The surface this binder covers is a patch of loops, strands and short stretches of helix, rich in aromatic rings and leucines, with a few charged side chains among them. It belongs to a PLC-beta PH domain-containing protein from Meloidogyne, and the sequence shown may be just one domain.

Target: MTLKEKDHWSWRHKIGVPDVLLRGDLFDRYDEESSSIDFGCLLRVDEYGFFLVWEARGKEAGVLDLAQLWEARPTGGNIKDLRIVAELEQRAKLTQNVANLDPLDSRIVWLTYGQDLVIVNNLYFVAATSQIAKTWRESINEFFEDL

Starting design, a 67-residue minibinder: MTEDEKEEIRIFEELREDLIEVLSDAKENAGDPEFVADAIDEVIYILQFFDLRYSAFKVRVAKRRAQ

This is the structural model for those sequences.
Amino acid sequence: MTLKEKDHWSWRHKIGVPDVLLRGDLFDRYDEESSSIDFGCLLRVDEYGFFLVWEARGKEAGVLDLAQLWEARPTGGNIKDLRIVAELEQRAKLTQNVANLDPLDSRIVWLTYGQDLVIVNNLYFVAATSQIAKTWRESINEFFEDL
Amino acid sequence: MTEDEKEEIRIFEELREDLIEVLSDAKENAGDPEFVADAIDEVIYILQFFDLRYSAFKVRVAKRRAQ
């Protein structure tokens, strides 16, 4: 008997990952620890819903085990490092129509995570538009609430 | 006991039964390396599914306590 011809294990649970998270989007990732920005990260969730993955050209892929995620903060983010803020705003001016520039804070997807709900760490992903960031915050939190 | 807690217990009991079934099947097919490998993958999947679901449950409980 081949495994292709038999479905033995009916307990196979399907985690419904929203399509926007599966497709992914491009974000600029602020790395708080090194005070640097990884531009153009493709951010996505794997097909099983276990891992958040991001990859910028020429850099090692990052991964977060979603079992460590606390939340995507519902109202956006606030990056305190003024040099980083200036750099992110300059990138937006160079890559977007200035008349349509959304405020930086509204374009931030701010994730909090940590093992055992004791240690809180941050991930910051800056979207091209506030609508992309809003969709990601809502989709992540909705995904978690449905579990 | 809250409805959330009742559901989490039910899911745990279901997953425990699923794990026992997969491991029992692997034991019965121990001479087939490909079957055993598939069974191991399934056990890992079930445990990762539980880990993710239980973590989400813990976060919901923690948020309720903070309110």

Every structure and outcome here is a computer prediction, and none is a laboratory measurement. All substitutions are in the binder, and each mutant is built from and compared with the current lead, initially the starting design.

## Positions 39, 49, 53 and 58

Do A to F at position 39, F to V at 49, R to M at 53 and K to M at 58 leave binding intact? No, they are predicted to impair it, and the mutant has no reliable placement. Beforehand, A39 touches the target's W9, F49 meets its H13, I15 and F50, and R53 hydrogen-bonds to its L147 backbone, while K58 hardly makes contact. Methionine cannot supply that bond, but any of the four could be responsible.

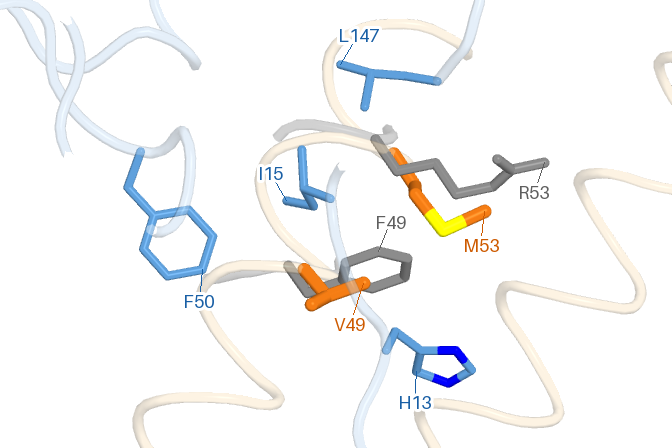
F to V at 49 and R to M at 53, overlaid on the lead's pose near target H13, I15, F50 and L147, with old side chains gray, new ones orange and target residues blue. In every panel, a dashed line is a polar contact in that particular model; the text follows the consensus of the predictions, so the two can differ.

## Serine at 49

Is the mutant with F to S at position 49 worse at binding than the current lead? No, it is predicted to be far better. Serine gives up the target's H13 and I15 and keeps only F50. Elsewhere, the binder's R53 loses its bond to the target's L147 backbone, and R60 gains one to the F144 backbone. Removing the ring may let the second helix settle more comfortably. This mutant becomes the lead.

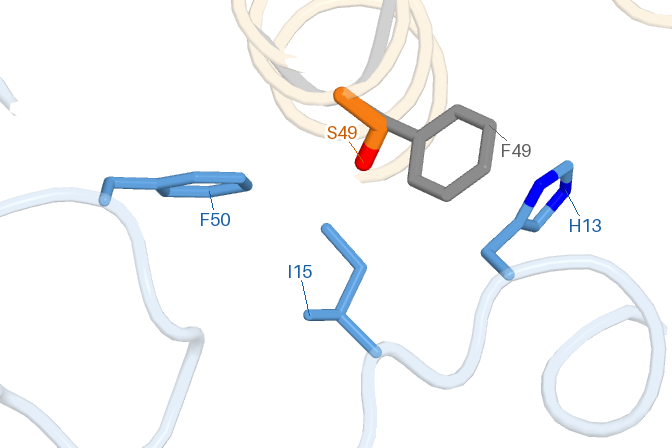
F to S at 49, with target H13, I15 and F50.

## Positions 35, 42, 48 and 62

Would F to Y at position 35, E to Y at 42, Q to F at 48 and A to I at 62 be a gain or a loss? Neither one, by prediction. Y35 and I62 keep the same target partners, W9 and W70 respectively. Y42 stays against the target's W9, reaches W11 and hydrogen-bonds to the S10 backbone, while F48 adds the target's F51 to F50. The extra contacts bring no clear benefit, so the lead stays.

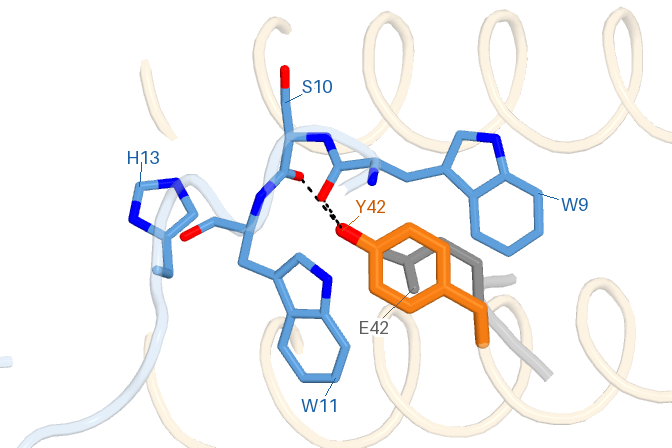
E to Y at 42, with target W9, S10, W11 and H13.

## Positions 42, 51, 56 and 59

Could E to Q at position 42, D to Y at 51, A to I at 56 and V to G at 59 give a tighter hold? No, the modelled hold is much looser. Q42 still meets the target's W9, Y51 touches A67, and I56 adds F144 to L147. Glycine, however, loses V59's contacts with the target's W70 and L117. The binder's S55 hydrogen bond and K63 salt bridge also vanish, suggesting that this end of the second helix sits less securely.

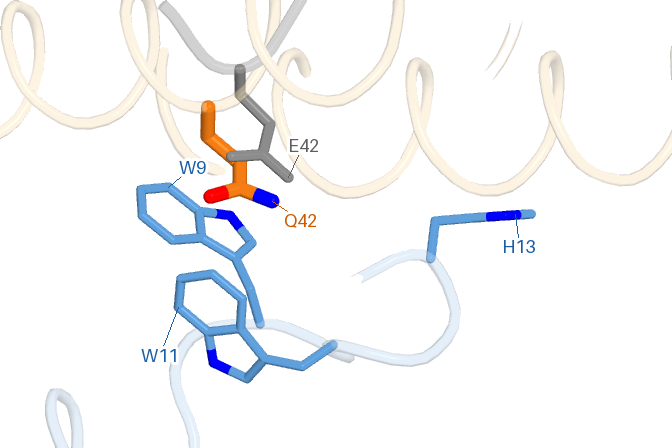
E to Q at 42, with target W9, W11 and H13.

## Isoleucine at 52

Is binding better after L to I at position 52, or not? It is predicted to be far worse, with no dependable pose. L52 nestles among the target's L66, F144 and L147. Isoleucine is equally greasy but branches nearer the backbone, so shape probably matters here.

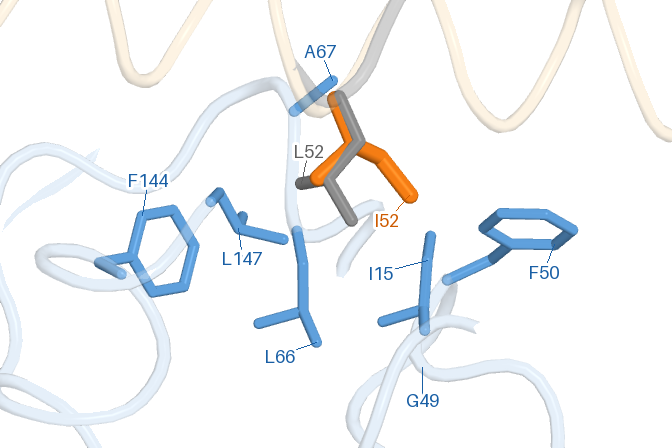
L to I at 52, overlaid on the lead's pose near target L66, F144 and L147.

## Aspartate at 14

Does binding get worse or better with E to D at position 14? Much worse, most likely, as the prediction no longer settles on a complex. E14, in the first helix, has no consistent target partner, so contacts do not explain this. Aspartate's lower preference for helices might contribute.

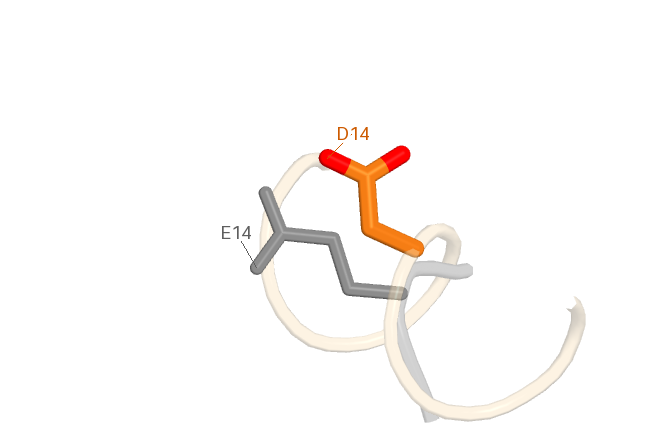
E to D at 14, overlaid on the lead's pose, with no target residue near enough to draw.

## Arginine at 48

Does Q to R at position 48 leave binding intact? No, predicted binding suffers. Arginine lies against the target's F50 and F51, where glutamine touches only F50. The binder's I11 and E14 also reach the target's H13, and D51 moves away from the like-charged target D65. These changes look helpful and leave the loss unexplained.

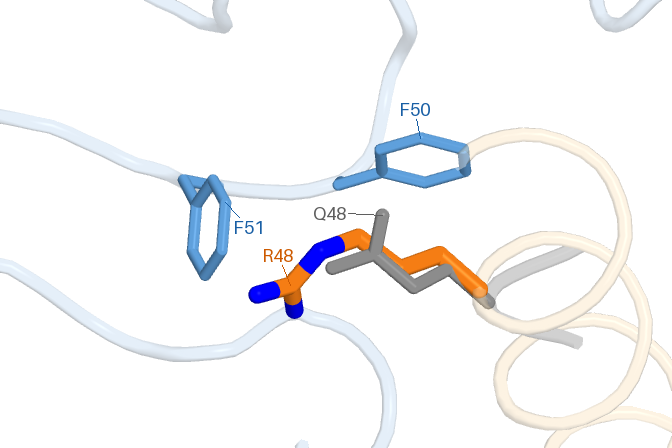
Q to R at 48, with target F50 and F51.

## Tyrosine at 42

Is the mutant with only E to Y at position 42 a worse binder than the current lead? Yes, it is computed to be far worse, and its placement is uncertain. Glutamate rests against the target's W9 in the lead. Tyrosine was tolerated here alongside three other substitutions, so its effect seems to depend on context.

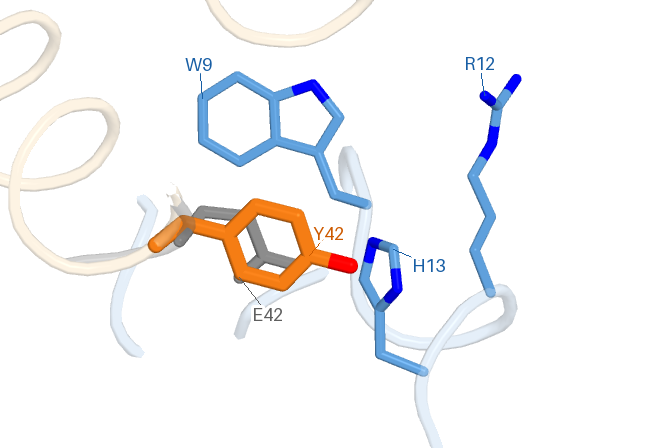
E to Y at 42, overlaid on the lead's pose near target W9, R12 and H13.

## Methionine at 38

Would D to M at position 38 be a gain or a loss? A large predicted loss, with no convincing complex. D38 only grazes the target's T2, K4 and W9. A negative charge near that lysine may be useful, but such faint contacts explain little.

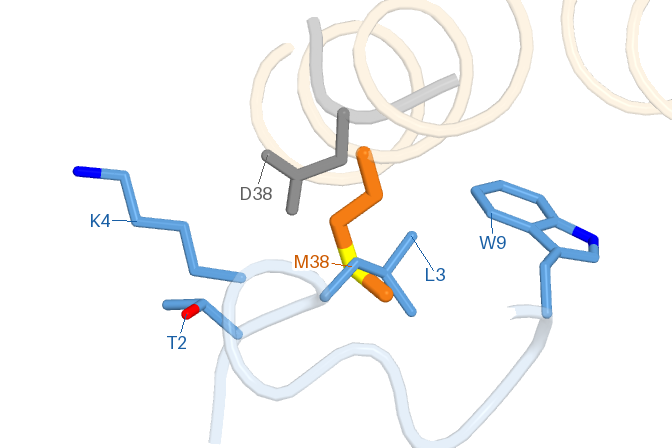
D to M at 38, overlaid on the lead's pose near target T2, L3, K4 and W9.

## Positions 45, 51, 52 and 60

Could Y to F at position 45, D to E at 51, L to V at 52 and R to L at 60 tighten the hold? No, a far looser hold is expected, and the pose is unreliable. Y45, which meets the target's Y48 and F50, loses its hydroxyl, and position 51 stays negative. Valine shortens the side chain at 52, and leucine cannot make R60's bond to the target's F144 backbone. Their effects cannot be separated.

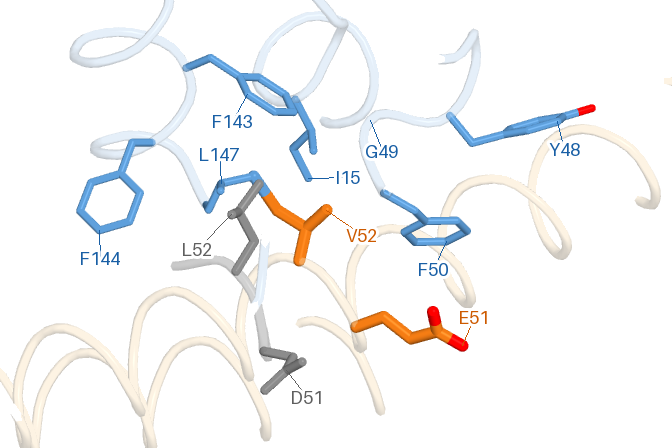
L to V at 52 and D to E at 51, with target F50, F143, F144 and L147.

## Methionine at 52

Is binding better after L to M at position 52? No, it is modelled as far worse, without a trustworthy arrangement. Methionine is flexible and hydrophobic, yet its unbranched chain apparently cannot replace leucine among the target's L66, F144 and L147.

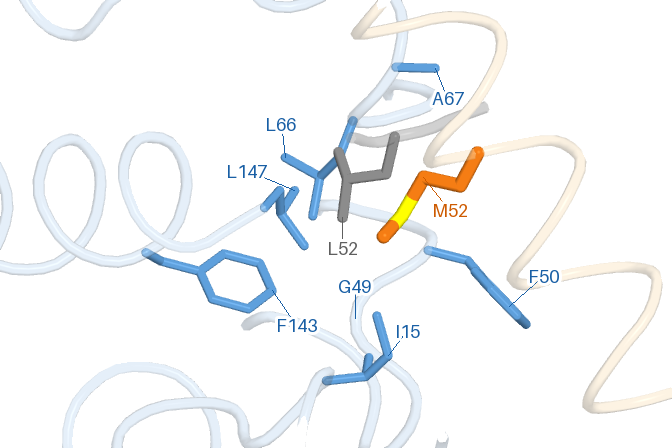
L to M at 52, with target L66, A67, F143 and L147.

## Glycine at 55

Does S to G at position 55 make binding worse or better? Far worse, most likely, and no clear pose emerges. S55 touches the target's A67 and hydrogen-bonds to its backbone. Glycine removes the hydroxyl and may also loosen the helix.

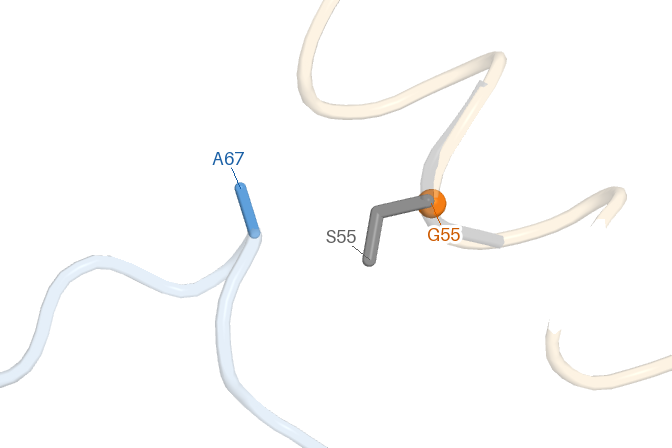
S to G at 55, overlaid on the lead's pose near target A67.

## Positions 21, 42, 48 and 52

Does binding survive E to L at position 21, E to M at 42, Q to V at 48 and L to F at 52? No, the prediction is much poorer and the docking doubtful. Leucine cannot keep E21's salt bridge to the target's R12, and the side chains facing its W9 and F50 turn nonpolar. Phenylalanine may crowd the space L52 fills, though it is not tested alone.

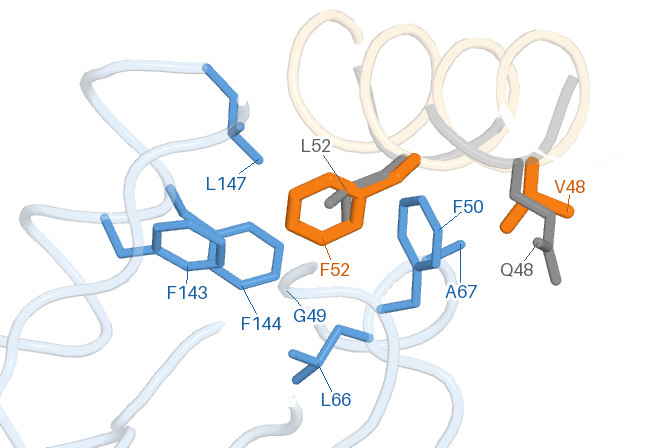
L to F at 52 and Q to V at 48, overlaid on the lead's pose near target F50, L66, F144 and L147.

## Asparagine at 55

Is the mutant with S to N at position 55 worse than the current lead? Yes, it is predicted to bind less well. Asparagine keeps serine's contact and backbone bond with the target's A67 and adds a bond to the L69 backbone. The loss is not obvious from these contacts, though serine's compact size may suit the spot better.

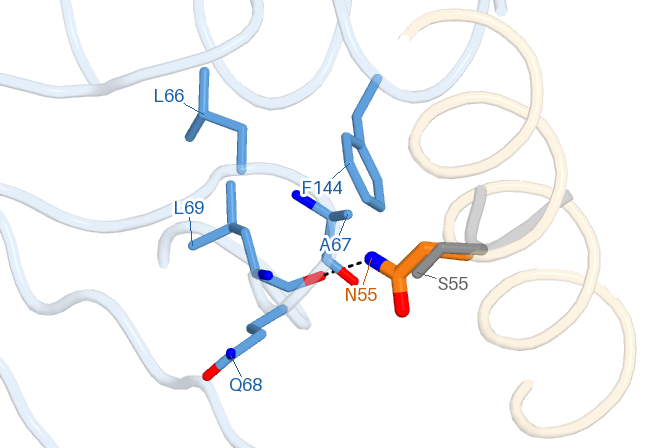
S to N at 55, with target L66, A67, Q68 and L69.

## Positions 22, 25, 52 and 63

Would V to I at position 22, D to N at 25, L to F at 52 and K to Q at 63 be a gain or a loss? A large computed loss, with no settled position for the binder. In the lead, V22 touches the target's W9 and D25 hydrogen-bonds to it. Glutamine cannot form K63's salt bridge to the target's E71, and a ring again replaces L52, so there are several suspects.

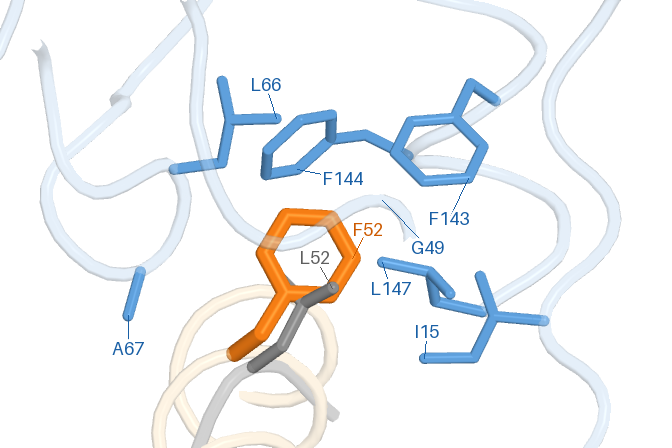
L to F at 52, overlaid on the lead's pose near target L66, F143, F144 and L147.

## Alanine at 52

Could L to A at position 52 give a tighter hold? No, the predicted hold is far looser and the pose unresolved. A lone methyl group probably leaves a gap between the target's L66, F144 and L147.

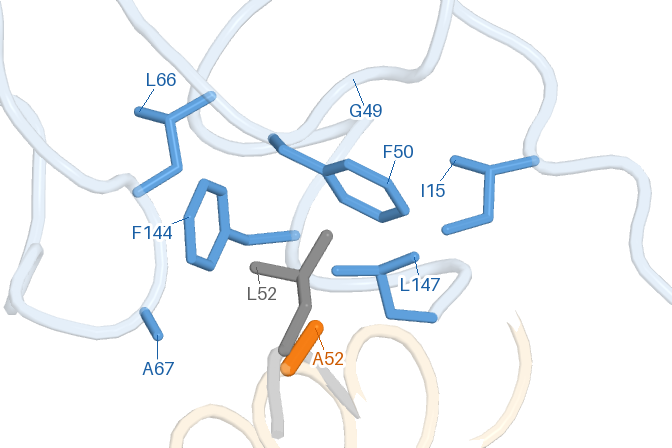
L to A at 52, overlaid on the lead's pose near target L66, F144 and L147.

## Positions 15, 33, 48 and 51

Is binding better after L to F at position 15, P to E at 33, Q to R at 48 and D to K at 51? Better, yes, according to the prediction. Positions 15 and 33 have no lasting target contact before or after. R48 spans the target's F50 and F51, and the binder's K58 now meets L117.

Where D51 faced a like charge in the target's D65, K51 forms a salt bridge and also touches A67. Since R48 alone was a loss, this charge reversal is a plausible source of the gain, but no mutant isolates it. All four substitutions join S49 in the new lead.

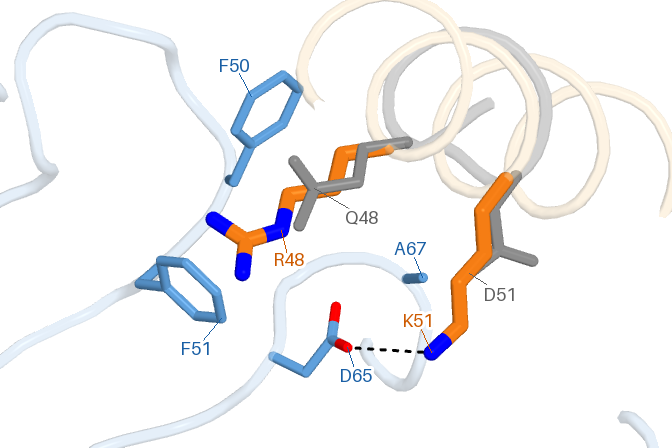
Q to R at 48 and D to K at 51, with target F50, F51, D65 and A67.

## Positions 7, 14, 60 and 63

Does binding get worse or better with E to L at position 7, E to Q at 14, R to S at 60 and K to Y at 63? Much worse, most likely, with no credible placement. E7 has no regular partner, while E14 now touches the target's H13. Serine is probably too short to reach the target's F144 and L147 backbone as R60 does, and tyrosine lacks K63's charge for pairing with E71.

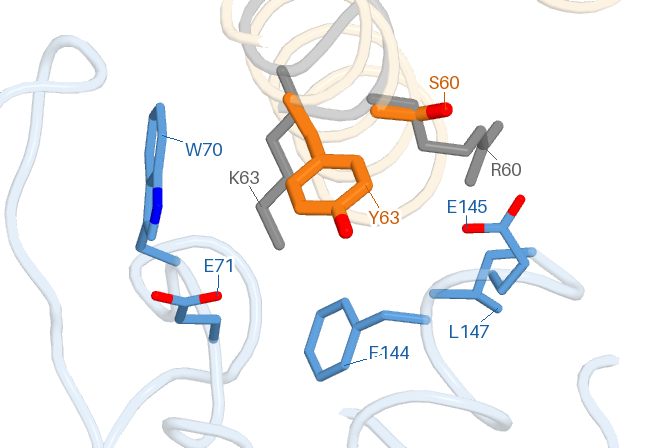
R to S at 60 and K to Y at 63, overlaid on the lead's pose near target W70, E71, F144 and L147.

## Positions 14, 22, 55 and 62

Do E to K at position 14, V to S at 22, S to Q at 55 and A to P at 62 leave binding intact? No, they are predicted to impair it badly, leaving the complex ill defined. The original residues touch the target's H13, W9, A67 and W70, respectively. Glutamine may be too long at 55 and proline tends to break helices, but neither can be singled out.

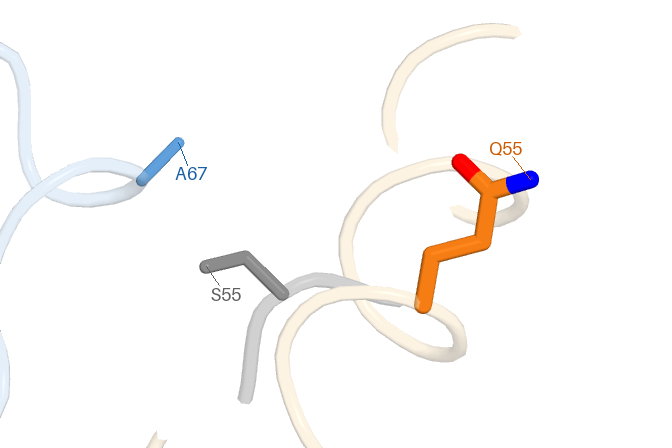
S to Q at 55, overlaid on the lead's pose near target A67.

## What this target wants

The best design carries F15, E33, R48, S49 and K51. It is predicted to bind far better than the start, with a confidently modelled interface.

Final design: MTEDEKEEIRIFEEFREDLIEVLSDAKENAGDEEFVADAIDEVIYILRSFKLRYSAFKVRVAKRRAQ

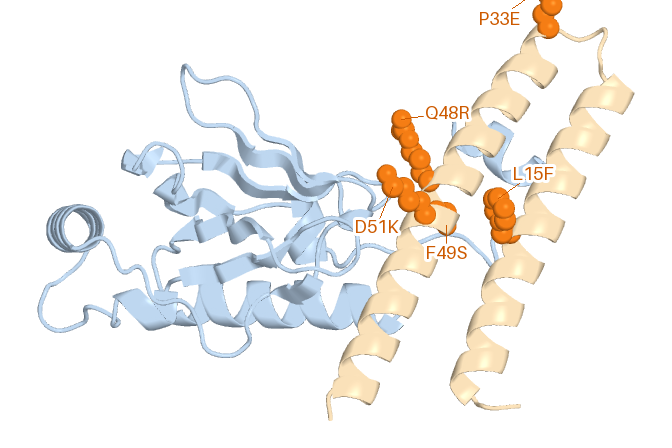
The final complex, with the target pale blue, the binder pale orange and side chains changed from the start as orange spheres.

The predictions favor a binder whose second helix does most of the work. Leucine at 52 fits among the target's L66, F143, F144 and L147, and every replacement tried, alone or in combination, fares far worse. Serine is preferred to phenylalanine at 49, beside the target's F50, and to glycine or asparagine at 55, where it bonds to the A67 backbone.

Positive side chains appear to suit the nearby polar groups: K51 pairs with the target's D65, K63 with E71, and R60 with the backbone of F144 and L147, although none is tested alone. Small nonpolar V59 and A62 cover the target's W70, and Y45 lies against its Y48 and F50. At the other end, the binder's E21, V22, D25, F35, A39 and E42 surround the target's W9.

The predictions argue against reshaping L52, putting glycine or proline in the binding helix, or casually changing the acidic E14, D38 and E42. They also warn against adding bulk merely to gain contacts, since the largest modelled improvement comes from making a side chain smaller.